The target was the molybdopterin synthase sulfur carrier subunit from Betaproteobacteria.

Target sequence: MHIQVKFFASLREKLGVSQMSLDLPHEVKTIGDLRLELAKYSPGWDEIFAPQQNMRAAQHQVMVESTTLLEDGAEIAFFPPVTGG

Starting antibody Fv, numbered sequentially along each chain: VH: DVQLQESGPSLVKPSQTLSLTCSVTGDSITHNGWSWIRKFPGNRLEYMGFVNFNGIKYYNPSLKSRISITRDTSKNQYYLDLNSVTTEDTATYYCANVAGDYWGQGTLVTVSA VL: DIVLTQSPATLSVTPGNSVSLSCRASQSVSSSLHWYQQKSHESPRLLIKYASTLESGIPSRFSGSGSGTDFTLSINSVETEDFGMYFCQQRRTELVTFGGGTKLEIK

Co-folded model of the target and the binder:
């Protein structure tokens, strides 16, 4: 499965990247699985992508849940929780 | 299925450089962060450092002047160099991905005159 | 450095009984705390990630709990294959650290 991932707001600054192209293993099926796959890229990303973090996601510009299935060729966006926004 | 295998010498003399190779099969090394971890006699684990998916490195400050971690994406391998070893560097050395779901079998390196 | 203190150092148990292993961090690691098992002559095996998420293929008798500084690994109804060393690991920062380990042995 091939996807594009974009990171917005403070996530972009914390990660040091604004987007990534990924070829995902077949066992990565959901948005939640994708978060855990991304955490494998650096120890510093561990806390950012942990399941307990209130990170918001969109698939094809529609807000989705961690249980939502990934679509091949999808554009996935991650956002931090908005405090006071 | 991702597999990791350490290779290198089992015996190194004090003051020399310990050099190990981790060979990765089943995926590209650009799809993970990769680490070196060692276990001392007495079961103490020490995280030595890592090289990220994009080649950025971090070293344990206790080893910083002595350690180098490098990779070769064309061979799908990454490496440990530890300079100026002493008998206190005797340990089982593991390669592992950062998330810890893939580990090599480990290689015992003894530092002895 | 974030120091992880595991207790007890050794835990003797009769198979069939349940146990809890403690890991305490010197400062908050939030949920970035992971548990490994290492049996004699084997590499570490990931059991629990992010304090409470069970790794695929690990028996459901293993569970983890906690956040911040206090973490627990629980084994419900210990089986003979569970004896060995257990380590906690934090990855909150780039300086990754491990606990000193708990040896689980037959009583």
């Amino acid at each position: 499965m091939h996807i594009q991932v974009k990171f917005f707001a403070s996530l972009r600054e914390k990660l040091g990247v604004s987007q990534m192209s990924l070829d995902l293993p077949h066992e990565v099926k959901t948005i939640g699985d994708l978060r855990l796959e991304l955490a494998k890229y650096s120890p510093g990303w561990d806390e950012i992508f942990a399941p307990q973090q209130n990170m918001r996601a969109a698939q094809h510009q529609v807000m989705v849940e961690s249980t939502t299935l990934l679509e091949d060729g999808a554009e996935i966006a991650f956002f931090p929780p908005v405090t006071g926004g | 299925d991702v597999q990791l295998q350490e290779s290198g010498p089992s015996l190194v003399k004090p003051s020399q450089t310990l050099s190990l190779t981790c060979s990765v099969t089943g995926d590209s090394i650009t799809h993970n962060g990769w680490s070196w971890i060692r276990k001392f006699p007495g079961n103490r684990l020490e995280y030595m450092g890592f090289v990220n998916f994009n080649g950025i490195k971090y070293y344990n400050p206790s080893l910083k002047s002595r350690i180098s971690i490098t990779r070769d994406t064309s061979k799908n391998q990454y490496y440990l160099d530890l300079n100026s070893v002493t008998t206190e560097d005797t340990a089982t050395y593991y390669c592992a991905n950062v998330a810890g779901d893939y580990w090599g079998q480990g290689t015992l390196v003894t530092v002895s005159a | 450095d974030i120091v992880l203190t595991q207790s007890p150092a050794t835990l003797s148990v009769t198979p069939g009984n349940s146990v809890s292993l403690s890991c305490r961090a010197s400062q908050s690691v939030s949920s970035s705390l992971h548990w490994y098992q290492q049996k004699s002559h084997e590499s570490p095996r990931l059991l629990i990630k992010y304090a409470s998420t069970l790794e695929s293929g690990i028996p459901s008798r293993f569970s983890g709990s906690g956040s911040g500084t206090d973490f627990t690994l629980s084994i419900n109804s210990v089986e003979t294959e569970d004896f060995g060393m257990y380590f906690c690991q934090q990855r909150r920062t780039e300086l990754v650290t491990f606990g000193g380990g708990t040896k689980l042995e037959i009583k």

All structures and outcomes here were predicted rather than measured, and real binding may differ.

## Round 1

The first substitutions were heavy N32Q+F53W. In the starting design, the initial parent, heavy N32 grazed target K40 and Y41, while heavy F53 lay against target M20, Y41 and W45. We'd expect this variant to bind more weakly than the parent. It gave no reliable pose to explain why, and was dropped.

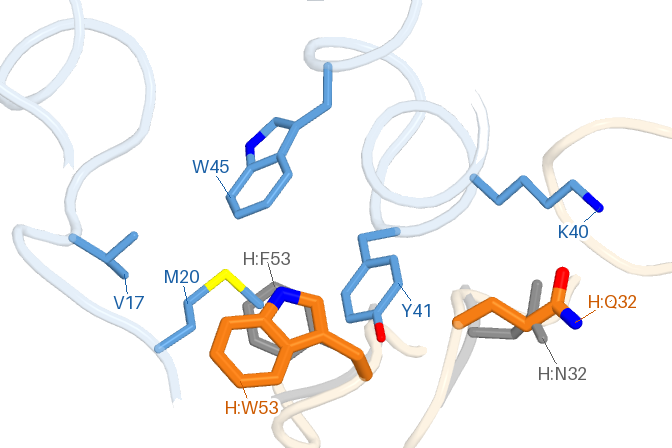
Heavy N32Q+F53W, with old side chains in gray, new ones in orange, and target M20, K40, Y41 and W45 in blue. The close-ups each come from a single predicted structure, whose polar contacts are dashed; the text counts only contacts that most of the models share.

## Round 2

Heavy V98W + light R92K changed both CDR3 loops. The valine had rested on target S42 and P43, the arginine on target E47. Predicted binding held steady, so the parent stayed. The tryptophan also reached target K40 and D46, and the lysine formed a salt bridge with target E47. Light S32 and H34 lost their hydrogen bonds to target D46, possibly cancelling those gains.

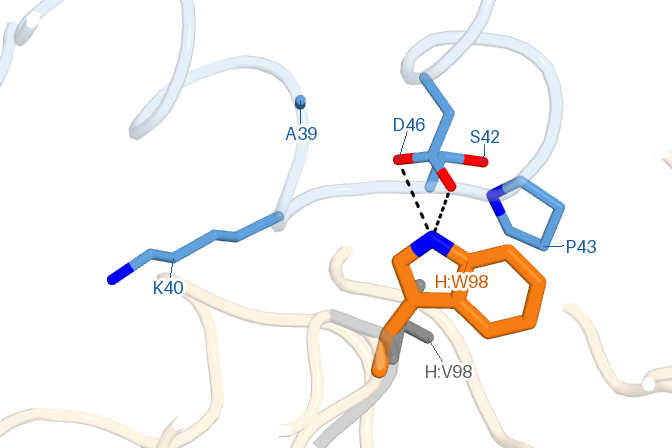
Heavy V98W with target K40, S42, P43 and D46.

## Round 3

Heavy N32R+N52D replaced two asparagines, one brushing target K40 and Y41, the other contacting target S42. The variant was modelled as a weaker binder than the parent and set aside. Its placement was too uncertain to interpret.

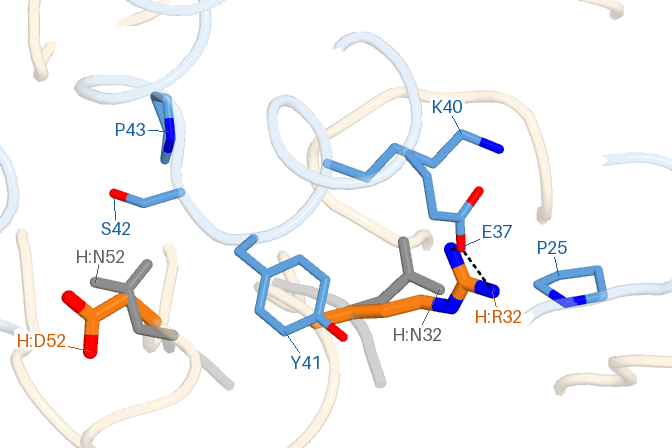
Heavy N32R+N52D with target E37, K40, Y41 and S42.

## Round 4

Heavy F50K + light S32H replaced a ring lying on target P43 and a serine hydrogen-bonded to target D46. Predicted binding was judged far worse than the parent's, and no dependable pose emerged. Putting a charge at a nonpolar contact may have been costly, but the substitutions were not separated.

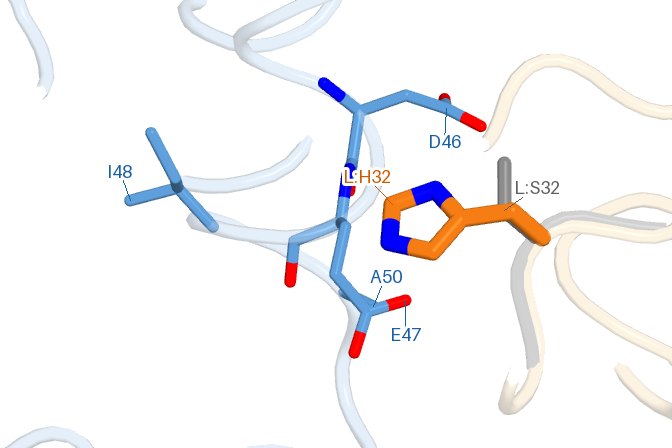
Light S32H laid onto the parent's pose, with target D46, E47, I48 and A50.

## Round 5

Next came heavy G33P + light Y50F. The glycine shared a backbone hydrogen bond with target K40. The tyrosine lay against target L36, D46, A50 and P51 and hydrogen-bonded to target D46 and Q52. We'd expect weaker binding than the parent's. The pose was unresolved, but proline lacks a backbone NH and phenylalanine a hydroxyl, so either could have cost a hydrogen bond.

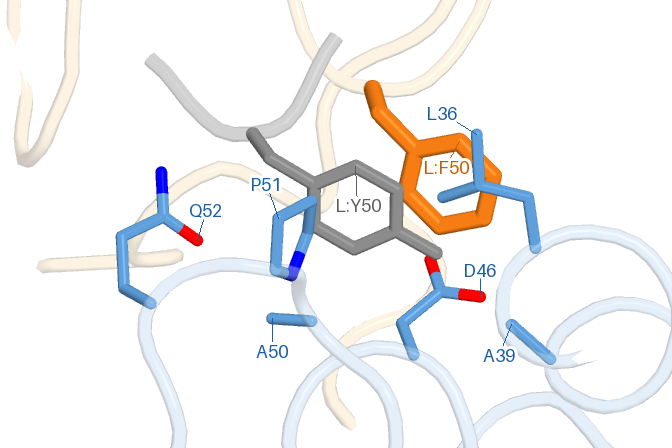
Light Y50F with target L36, D46, A50, P51 and Q52.

## Round 6

Heavy H31R + light Y50W altered a histidine that skimmed target Y41 and the same CDR-L2 tyrosine over target D46. With this pair, predicted binding improved, and the variant became the parent.

The arginine hydrogen-bonded to the backbone of target D23 and, through its own backbone, to target Y41. The tryptophan kept the tyrosine's contacts, adding target A39 and a bond to the backbone of target D46. Both the arginine's reach and the indole's broader face plausibly helped.

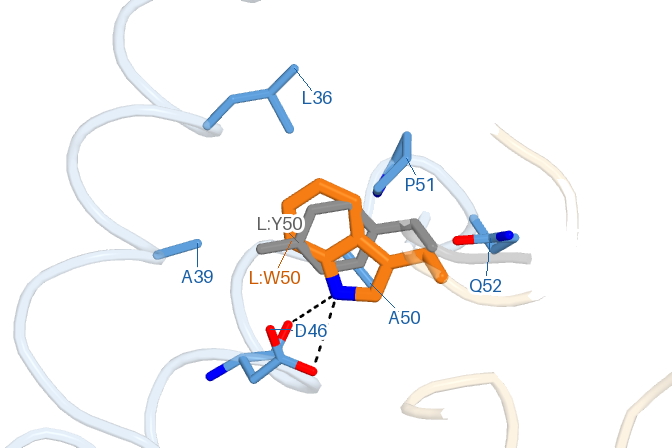
Light Y50W with target L36, A39, D46, A50 and P51.

## Round 7

Heavy N32H + light S32Y replaced the asparagine near target K40 and Y41 and the serine bonded to target D46. This variant was a weaker predicted binder than the parent and was not kept. The histidine hydrogen-bonded to target E37, and the tyrosine to target Q53 and the backbone of target E47. Losing the serine's bond, or that between heavy R31 and target Y41, may have outweighed these additions.

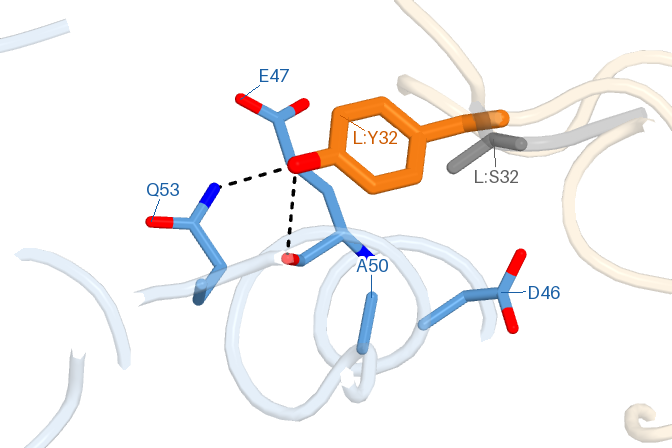
Light S32Y with target D46, E47, A50 and Q53.

## Round 8

Heavy R31W + light S32H exchanged the arginine bonded to target D23 and Y41 and the serine bonded to target D46. Against the parent, computed binding was judged far worse, with no trustworthy pose. Light S32H had now appeared in two large declines, making it suspect, though never alone.

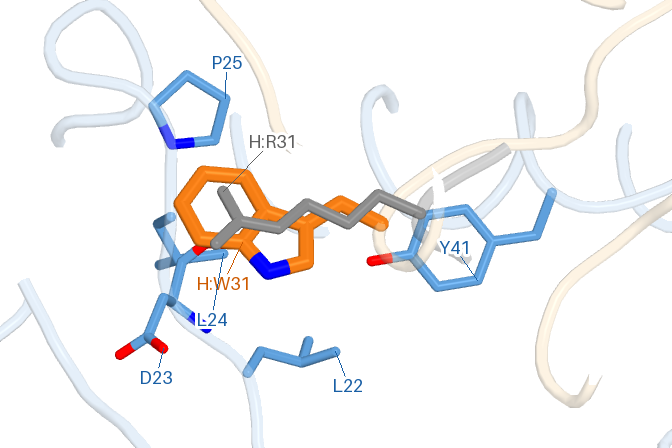
Heavy R31W with target D23, P25 and Y41.

## Round 9

Heavy R31K+N32D changed CDR-H1 neighbours, the first bonded to target D23 and Y41, the second barely reaching target K40 and Y41. We'd expect much weaker binding than the parent's. The aspartate gained a salt bridge with target K40, but the lysine kept neither of the arginine's hydrogen bonds. That loss, or an added negative charge near target E37, may have been responsible.

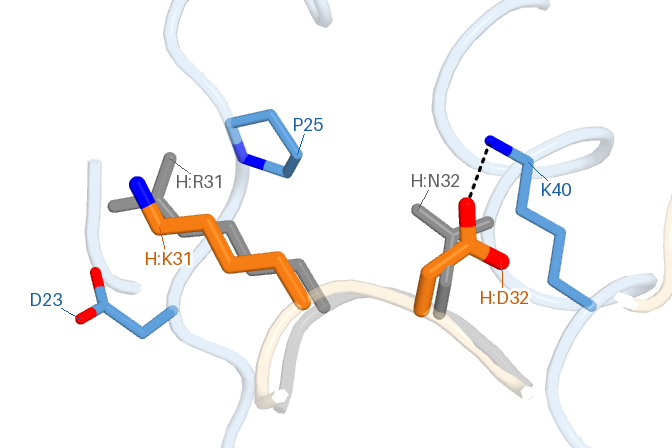
Heavy R31K+N32D with target D23, P25 and K40, the parent laid onto the new pose.

## Round 10

Heavy N32Q+N52D replaced two asparagines that, between them, loosely touched target K40, Y41 and S42. Modelled binding held about level, and the parent was retained. The glutamine settled against target K40 and the aspartate against target S42. Their tolerance here hinted that heavy F53W and N32R caused the declines in rounds 1 and 3, although the parent had since changed.

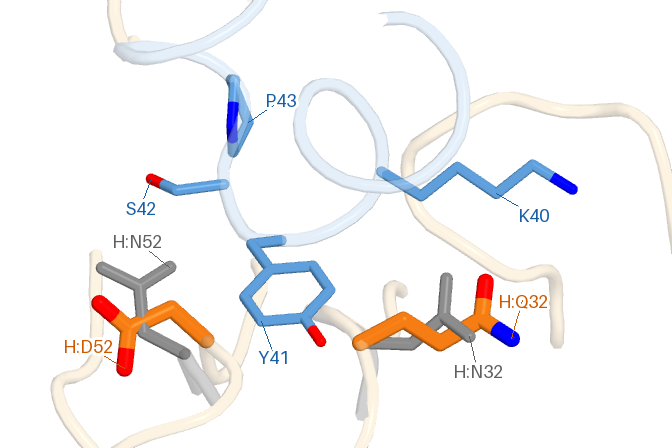
Heavy N32Q+N52D with target K40, Y41, S42 and P43.

## Round 11

Light S32F alone replaced the serine hydrogen-bonded to target D46. It was predicted to be a far weaker binder than the parent and could not be placed reliably. The likely difficulty was a wholly nonpolar ring, unable to hydrogen-bond, beside acidic target D46 and E47.

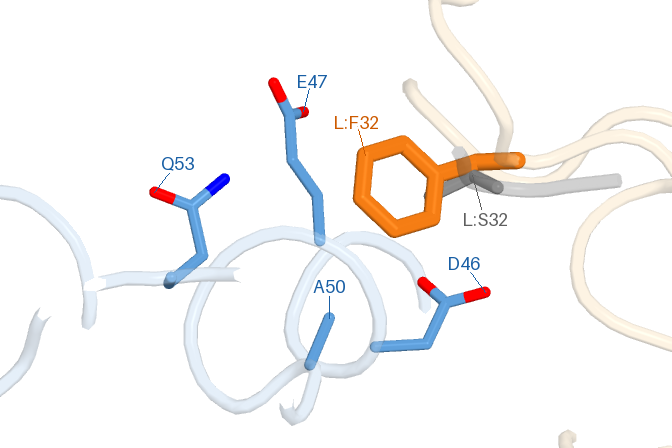
Light S32F with target D46, E47, A50 and Q53.

## Round 12

Light W50Y+R92Y changed the tryptophan covering target L36, A39, D46, A50 and P51, and an arginine salt-bridged to target E47. Predicted binding was judged worse than the parent's. Light Y50 lost target A39 and the bond to the backbone of target D46, while light Y92 touched target E47 without pairing charges. Either loss could have mattered.

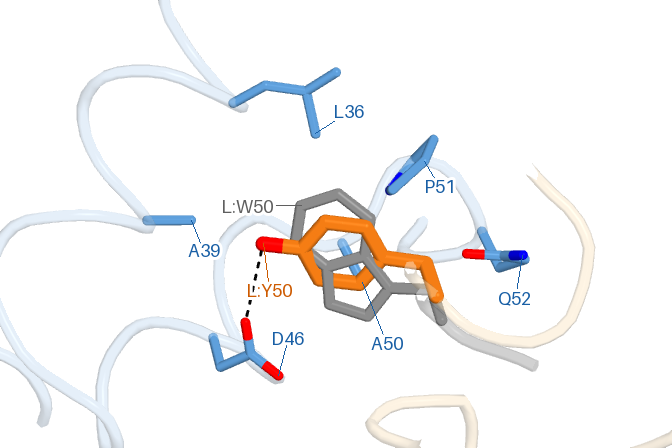
Light W50Y with target L36, A39, D46, A50 and P51.

## Round 13

Heavy N54G + light W50Y replaced an asparagine with no persistent target contact and the same tryptophan over target D46. We'd expect binding to fall below the parent's. The pose shifted, and the tyrosine contacted only target D46. This second decline suggested a preference for tryptophan, although the glycine might also have loosened CDR-H2.

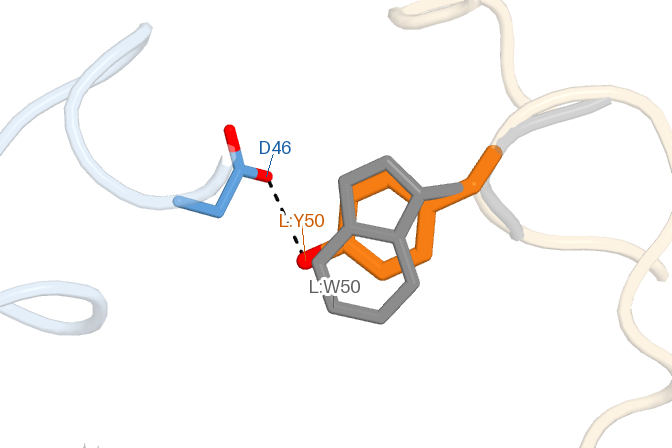
Light W50Y with target D46, the parent laid onto the new pose.

## Round 14

Heavy N32H alone replaced the asparagine at the fringe of target K40 and Y41. Predicted binding improved, giving a new parent. The histidine hydrogen-bonded to target E37 and nestled against target K40 and Y41, probably filling underused space. Heavy D27 also no longer sat close to the like-charged target E37. By comparison, light S32Y appeared to have been the liability in round 7.

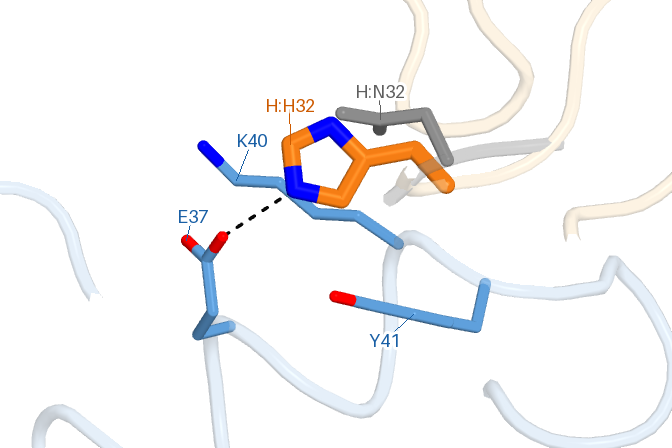
Heavy N32H with target E37, K40 and Y41.

## Round 15

Heavy R31P+H32R replaced the arginine, by now only grazing target D23 and Y41, and the histidine contacting target E37, K40 and Y41. The variant was modelled as a weaker binder than the parent. The proline made little contact. The new arginine formed a salt bridge with target E37 but approached target K40, where repulsion may have offset the benefit.

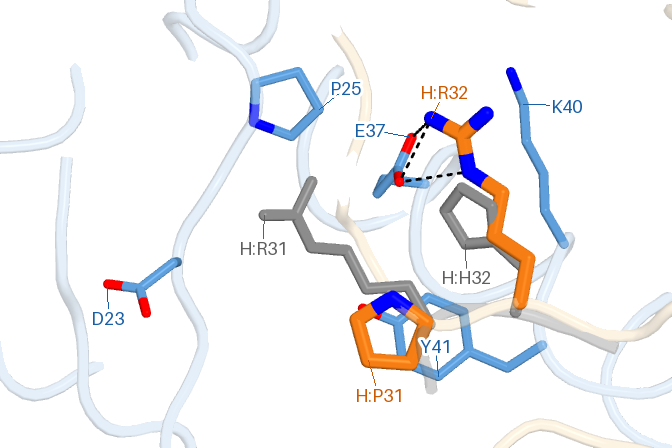
Heavy R31P+H32R with target D23, E37, K40 and Y41.

## Round 16

Heavy G33S + light S32R changed the glycine bonded to the backbone of target K40 and the serine bonded to target D46. Computed binding was judged far worse than the parent's. With no credible pose, the cause remained unclear, despite arginine's apparent suitability for an acidic patch.

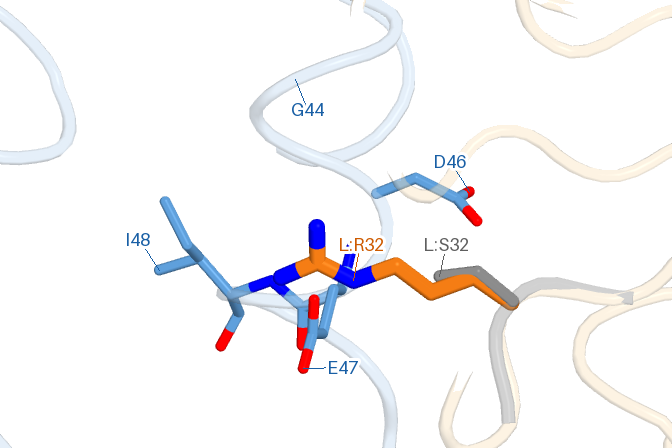
Light S32R laid onto the parent's pose, with target G44, D46, E47 and I48.

## Round 17

Heavy G55I + light S32Y replaced a glycine without lasting target contact and, again, the serine bonded to target D46. We'd expect stronger binding than the parent's, and both substitutions were carried forward.

The tyrosine lay against target D46 and E47, while the isoleucine made no stable contact. Elsewhere, heavy R31, H32 and F50 gained interactions with target P25, Y41 and S42 respectively, and heavy D101 lost its salt bridge to target K40. Only heavy G55I distinguished this variant from that of round 7, so it apparently helped indirectly, perhaps by reshaping CDR-H2.

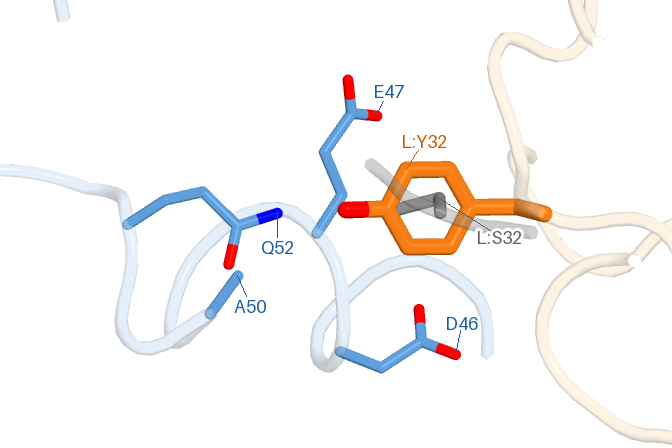
Light S32Y with target D46, E47, A50 and Q52.

## Round 18

Heavy H32W+N52Q replaced the histidine on target E37, K40 and Y41 and an asparagine now bonded to the backbone of target Y41. With these, predicted binding improved over the parent's, and both were kept. The tryptophan preserved the histidine's hydrogen bonds, and the glutamine kept the asparagine's while adding one to target S42. A larger ring that still donated a bond, a longer amide, or both could explain the gain.

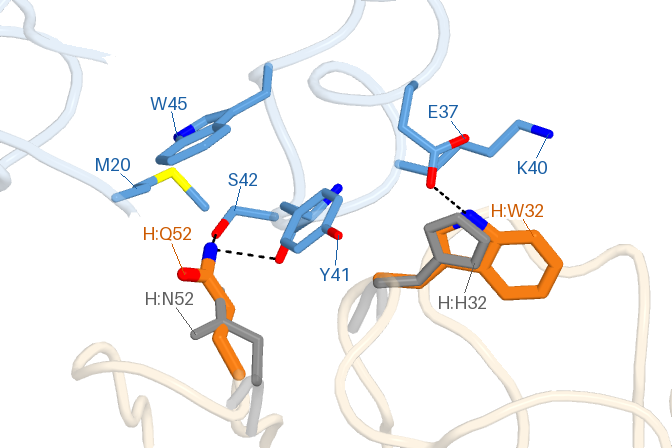
Heavy H32W+N52Q with target E37, K40, Y41 and S42.

## Final design and target preferences

The round 18 variant was the best overall, with far better predicted binding than the start. It carried heavy R31, W32, Q52 and I55, and light Y32 and W50.

Final sequence: VH: DVQLQESGPSLVKPSQTLSLTCSVTGDSITRWGWSWIRKFPGNRLEYMGFVQFNIIKYYNPSLKSRISITRDTSKNQYYLDLNSVTTEDTATYYCANVAGDYWGQGTLVTVSA VL: DIVLTQSPATLSVTPGNSVSLSCRASQSVSSYLHWYQQKSHESPRLLIKWASTLESGIPSRFSGSGSGTDFTLSINSVETEDFGMYFCQQRRTELVTFGGGTKLEIK

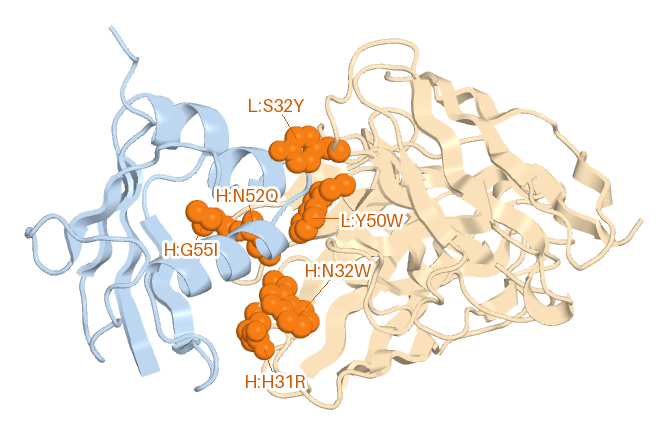
The final complex, with the target pale blue, the binder pale orange and side chains differing from the start as orange spheres.

The predictions favored a binder covering the target from E37 to E47. At heavy 32 they preferred a ring with an NH, able to lie on target K40 and Y41 while bonding to target E37. Beside it, they favored arginine at heavy 31, which finally paired with target E37, and glycine at heavy 33 against the backbone of target K40. Heavy Q52 supplied hydrogen bonds to target Y41 and S42, while nonpolar heavy F50, heavy V98 and light V96 surrounded target P43. The acidic patch was best served by light W50 on target D46 and light R92 on target E47.

Light 32 was sensitive: the predictions favored serine, or tyrosine when accompanied by heavy I55, and strongly disfavored phenylalanine. They also argued against histidine or arginine there, charged residues at heavy 32, lysine at heavy 50 and replacing heavy G33, though these were tried only in pairs.